Side-chain changes in a minibinder against a DUF6985 domain protein

The starting design was a 64-residue minibinder that lay against a DUF6985 domain-containing protein from Gemmatimonadaceae, with a short strand and two helices forming its interface. Nothing was measured in the laboratory: all structures were computed, and each effect was judged from the predicted interface.

Target sequence: MGLFGPDPYTDAHFGVFTRRRGVWIARTALPGLGTVELCVAGDRKAPNQPSLALAHEAALQYRALREEIGRLLFEHLEPYADAVREGELEADAFNPAALRGPDDVWSHVEVLAVHVDTARQSFPIEVQVQVAWDEEHTLGLRIRDGRLVELCGSVLPPSA

Starting binder sequence: NDEEIRRVEEILRVLRAALANMTIHVDPSAVSREEMADERRRWRFLARLWPRYKKRYRQLRRRQ

The two are predicted to dock like this:
């Protein structure tokens, strides 16, 4: 181990993980999600094997939930769209009122990270996204056993 | 009018934190349907206040 933490961990599928802030992080392409930060729980030596195994399923589970996630994100967008329609929000670079339904959200959603931790029984998978209509927050899409459980309003503490 | 600008800035900070702390459940095994409906009502209410106060803030800054 080096002075600044444990040695990197190489996975045949995801590539090189480095340990940062108590998790193992790899920048990797996940099918249908693009290049993201894959964050896997583990001790100082390696990602824990149950969480790494679950990470292989995370993209598939996320994609299987696409229609449900699209509906939830469109619902999340609707107050902002209403505000534009009523003149309360200016539609500068992005107009949420122009989106007609759940399928339209996807060109305005960016997956930043996928967190996997089997010890977090309530939501072992969290897909963290940025949406064009809420620049203030990174949203957490929380998944357990192939089911969408909840939307977290922000995965990061609010700015002061 | 500096007092009003500061008051609106404080309201925006509170709203940003409230929106950040929202959790919207979709799994009925975790919370009741009534509870999920309440969460969505609170979300829509808070999410509409944010642009209203942002608009007021911009108007106040333009008039200075």

Residues numbered up to 64 belong to the binder, and all higher numbers to the target. Binder residues M22 to D27 ran alongside target residues V149 to G153, pairing backbone to backbone. The end of the binder's first helix met the target loops carrying E136, H137 and S154. Its second helix crossed the target helix bearing P79 and Y80 and presented basic side chains to E75, E86 and E88. Each mutant was built on and compared with the reference, the best design up to that point.

The first mutant combined H25→E, A47→F and K55→R. H25 had hydrogen-bonded to target E150, A47 had rested on P79 and Y80, and K55 had contacted G87 and E88. Predicted affinity fell sharply, and the binder could not be placed reliably. Glutamate may have repelled E150, or phenylalanine may have overfilled the space of the alanine, but the causes could not be separated.

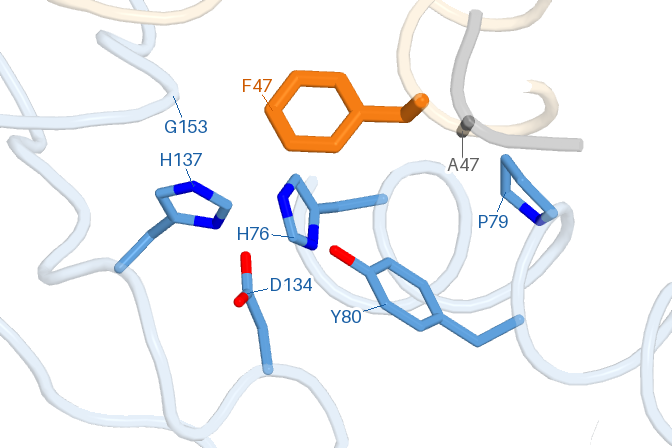
A47→F near target P79 and Y80, with the old side chain in gray, the new one in orange and target residues in blue. Dashes in these pictures mark polar contacts in a single prediction; the discussion ignores those that don't recur across predictions.

The next mutant paired H25→Y, again opposite E150, with W43→T, where tryptophan had covered target H76, P79 and Y80. It was predicted to bind far more weakly, and its placement was also uncertain. Threonine probably covered little of that surface, although the loss of H25, shared with the previous mutant, could also have been responsible.

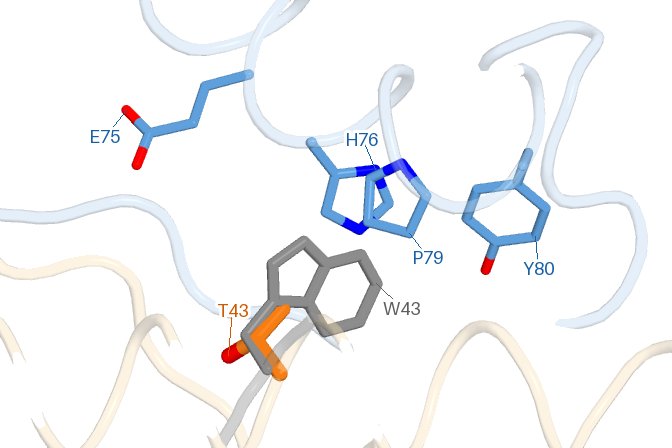
W43→T beside target H76, P79 and Y80.

A20→G removed a methyl group from a residue that had touched target P158 and made a backbone hydrogen bond with S154. The change was predicted to boost binding and entered the reference. G20 kept the S154 bond and gained one to H137, while R16 gained a bond to the E136 backbone. L19 drew away from H137, and R44 lost its salt bridge to E75. Having no side chain probably let the helix end settle closer to the target loops.

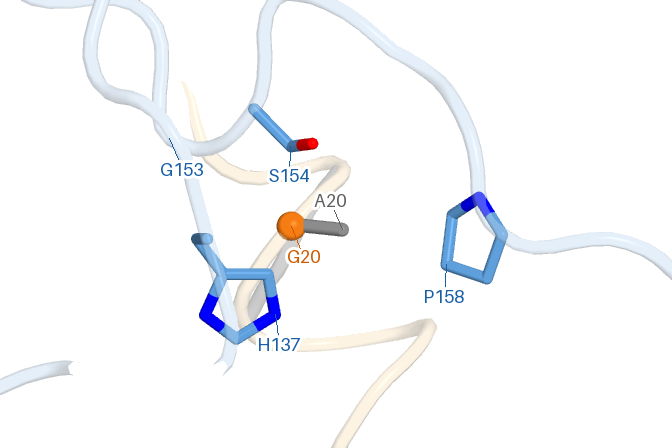
A20→G among target H137, S154 and P158.

G20→R was then combined with I24→L. The glycine had bonded to H137 and S154, and I24 had paired with and packed against target L151. Predicted affinity was much lower. L24 kept the pairing and also reached L72, but R20 lay against S154 and P158 without either of glycine's hydrogen bonds, and R16 lost several interactions with the E136 loop. The disruption suggested that arginine was too bulky here, though a cost from L24 was not excluded.

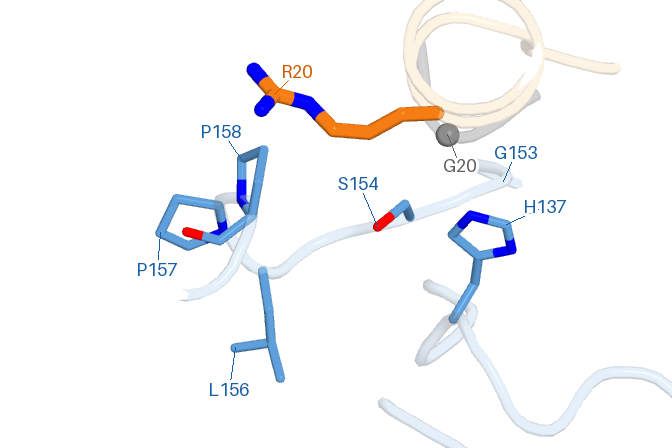
G20→R with target H137, S154 and P158.

R44→K replaced an arginine that leaned on target P79. Predicted affinity was essentially unchanged, and the reference was retained. Lysine made the same contact, presumably because both residues offer a long aliphatic stem to the proline ring.

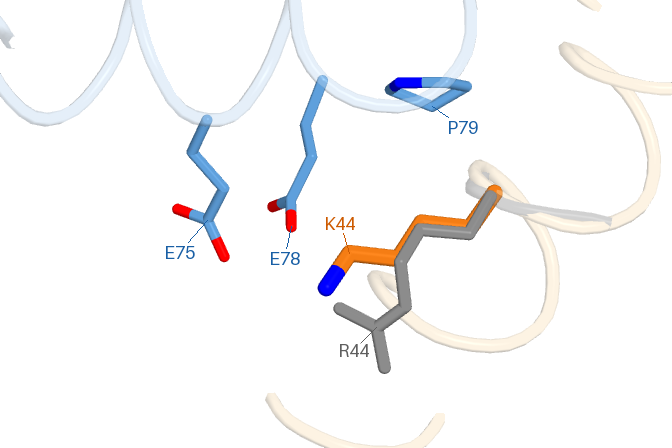
R44→K near target E75, E78 and P79.

R48→Q and R52→S were made together. R48 had stretched over target P79, D82 and A83 and formed salt bridges with E86 and E88, while R52 had paired with E88. The mutant was predicted to bind more weakly. Q48 reached only P79, and S52 just grazed E88. Removing both positive charges at once probably left this acidic patch poorly matched.

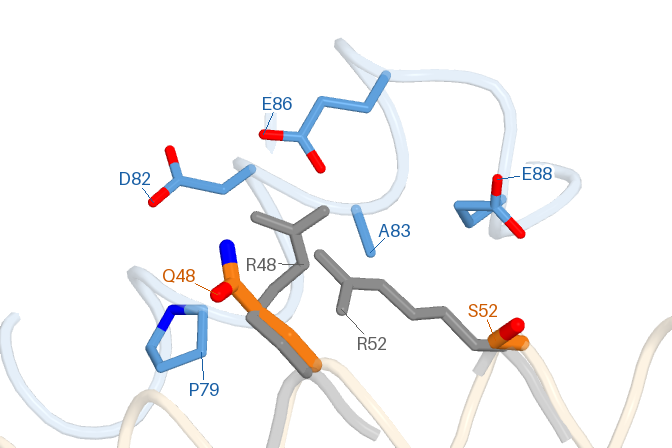
R48→Q and R52→S facing target D82, E86 and E88.

Another mutant carried R16→M, I24→V and V26→I. R16 had formed a salt bridge with target E136 and bonded to H137, I24 had packed against L151, and V26 had nestled among L72, L148 and V149. Together the changes were predicted to diminish binding greatly. M16 stayed on the loop without a salt bridge, G20 lost its H137 bond, and V24 kept only its backbone pairing. I26 additionally touched E150. Lost packing at position 24 and crowding at 26 were both plausible causes.

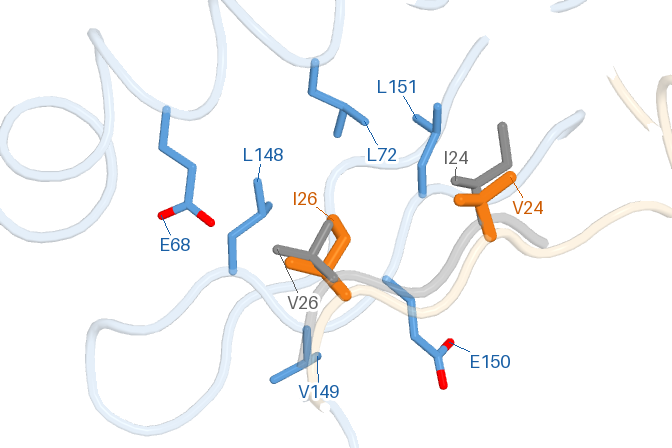
V26→I and I24→V against target L72, L148, V149 and L151.

R52→H altered one of the arginines paired with target E88. Predicted affinity held about level, so the change was not adopted. Histidine scarcely reached E88, and A17 lost contact with P158. The salt bridge from position 52 appeared dispensable, perhaps because R48 still served the same glutamate.

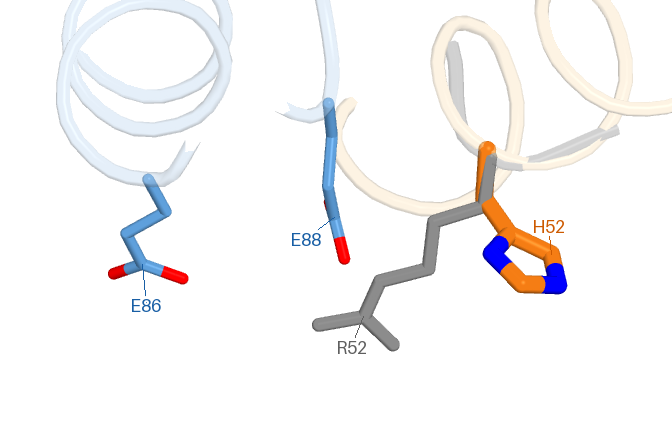
R52→H near target E86 and E88.

R16→M and I24→V, at the E136 and L151 contacts, were next joined by D27→R, where aspartate had lain against target V149. Predicted affinity fell. M16 and V24 behaved as before, while R27 formed a salt bridge with E68 and bonded to the L148 backbone, but approached the like-charged R147. The decline was smaller than with V26→I, suggesting that I26 had been costly, that R27 partly compensated, or both.

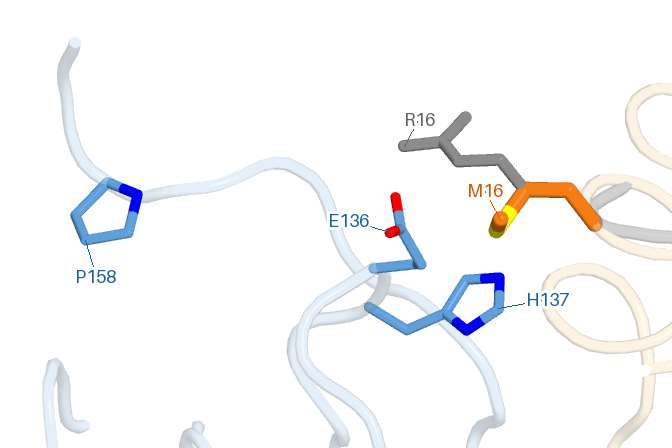
R16→M beside target E136 and H137.

R16→K, L19→F and R44→Q formed the next mutant. R16 had gripped E136 and H137, L19 had only brushed target Y80, H137 and G153, and R44 had rested on P79. Predicted affinity dropped steeply. Q44 kept its contact and F19 pressed on H137, but K16 left the loop and G20 lost its H137 bond. The large ring at position 19 may have displaced the helix end.

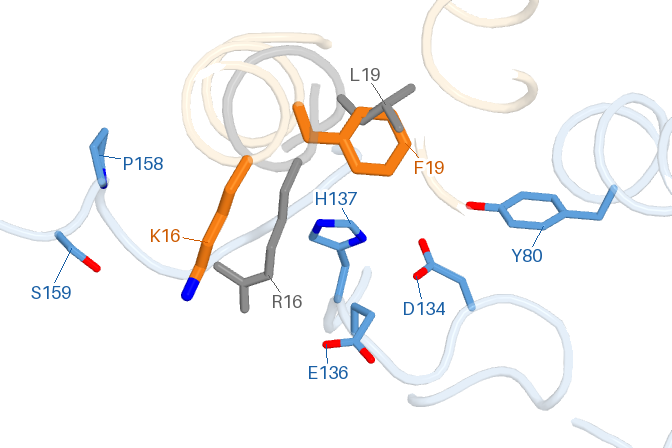
R16→K and L19→F around target Y80, E136 and H137.

R16→K then appeared with M22→I and R48→S. Besides the arginine on E136, these replaced a methionine whose backbone bonded to target G153 and the arginine bridging E86 and E88. Predicted binding was little altered, and the reference stood. K16 now held the E136 salt bridge, which pointed away from lysine alone as the cause of the preceding loss, and I22 kept the backbone bond. S48 made almost no contact, R52 lost its salt bridge and G20 its H137 bond. The contacts did not explain why these losses were tolerated.

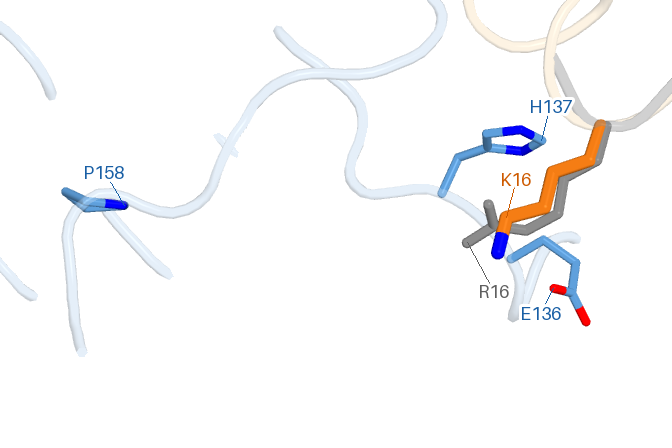
R16→K with target E136 and H137.

L19→M, I24→E and R48→G changed a light contact near H137, the side chain on L151 and the arginine on the acidic patch. This mutant was predicted to bind much more weakly, with no dependable binding position. A charge against hydrophobic L151 was a likely liability, as was a flexible glycine within the second helix, but neither was tested alone.

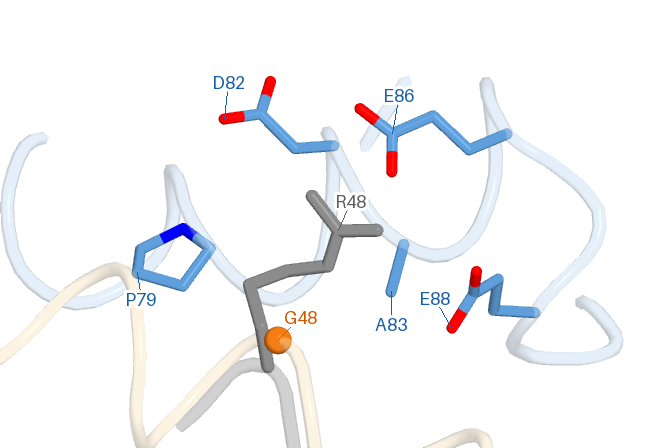
R48→G opposite target P79, D82, E86 and E88.

T23→D put an acid where threonine had packed against target E150. Predicted affinity stayed about the same, and threonine was kept. D23 formed a salt bridge with R142 and bonded to the G153 backbone, but sat close to E150, and R16 lost its bond to the E136 backbone. Attraction and repulsion may have roughly cancelled.

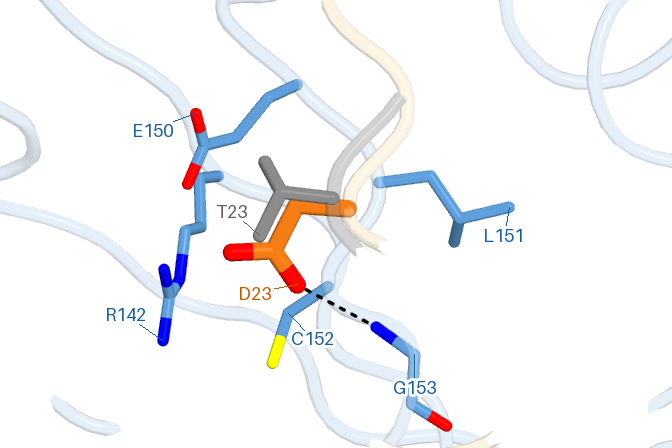
T23→D near target R142, E150 and G153.

W43→H, R44→Y and Y53→H all lay in the second helix. W43 had covered H76, P79 and Y80 and bonded to the H76 backbone, R44 had touched P79, and Y53 had made no lasting target contact. Predicted affinity rose, and all three changes passed into the reference. H43 packed against and hydrogen-bonded to H76, and Y44 lay on P79 while bonding to D82. H53 remained off the interface. Rings that combine packing with a polar group seemed to suit this partly charged helix, although no single change could be credited.

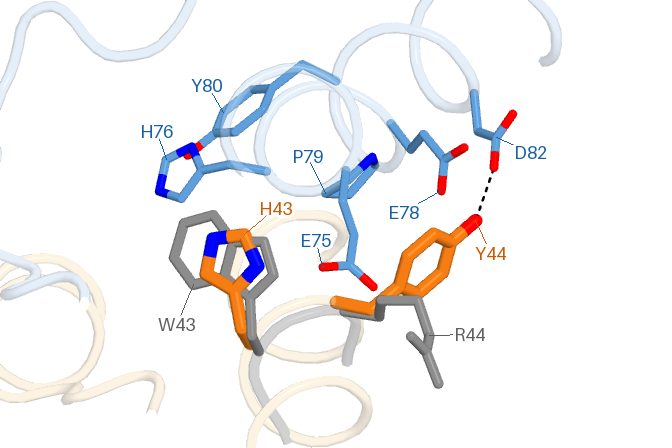
W43→H and R44→Y along target H76, P79 and D82.

R16→H, G20→L and R48→H replaced the E136 salt bridge partner, the glycine bonded to H137 and S154, and the arginine on the acidic patch. They were predicted to diminish binding severely. H48 preserved the packing and hydrogen-bonded to E86, though without salt bridges. H16 hardly reached H137, and L20 touched S154 but made neither hydrogen bond. As with G20→R, bulk at position 20 may have pushed the helix off the loops.

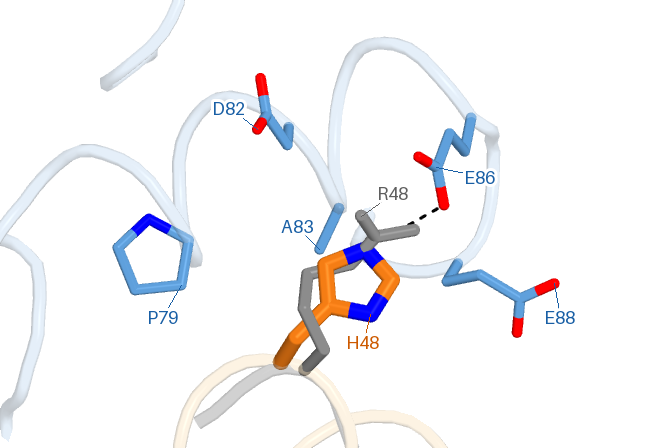
R48→H over target P79, D82, A83 and E86.

L19→I and P51→A changed a leucine that by then packed on target H137 and a mid-helix proline touching A83 and L89. The mutant was predicted to bind more tightly and became the reference. I19 stayed on H137 and A51 on L89, while W50 gained packing on Y80 and L89, and Y44 on D82. R16 lost its salt bridge and K55 its bond to G87. Alanine may have allowed a more regular helix that seated W50 better, though I19 could also have contributed.

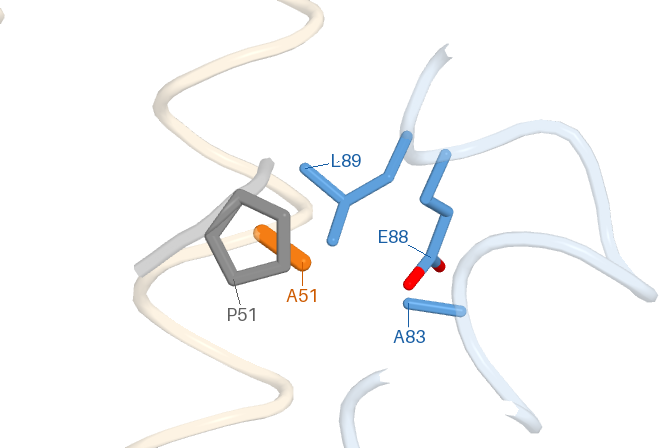
P51→A near target A83 and L89.

This mutant was the best design overall, carrying L19→I, A20→G, W43→H, R44→Y, P51→A and Y53→H. Its predicted affinity was far higher than that of the start, and its interface was modelled with confidence.

Final binder sequence: NDEEIRRVEEILRVLRAAIGNMTIHVDPSAVSREEMADERRRHYFLARLWARHKKRYRQLRRRQ

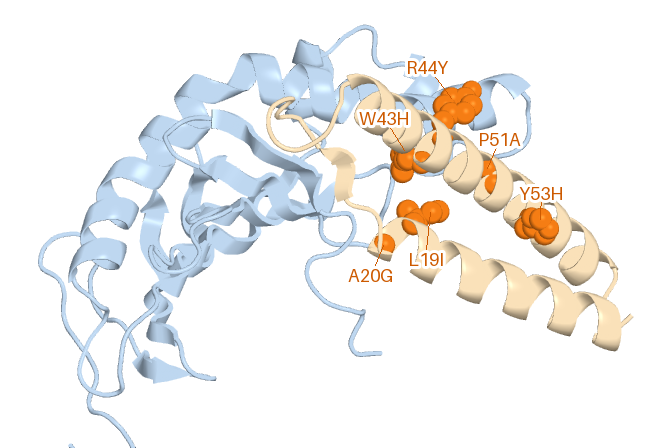
The final complex, with the target in pale blue, the binder in pale orange and side chains that differ from the start as orange spheres.

The predictions favored a binder that paired its backbone with target V149 to G153, with hydrophobic I24 on L151, compact V26 among L72, L148 and V149, and H25 against E150. At the target loops they favored glycine at position 20, the only individually isolated gain, with isoleucine at 19 and a long basic residue at 16. Along the second helix they favored polar rings at 43 and 44 for H76 and D82, alanines at 47 and 51, and W50 on Y80 and L89. Basic residues at 40, 48, 52, 58 and 62 matched target E75, E86, E88 and E90, although some of these salt bridges could be spared. Mutants with bulk at 19, 20 or 47, an acid at 24 or 25, or both R48 and R52 removed had lower predicted affinity. These features appeared best avoided, with the caveat that each was seen only in a mutant carrying several changes.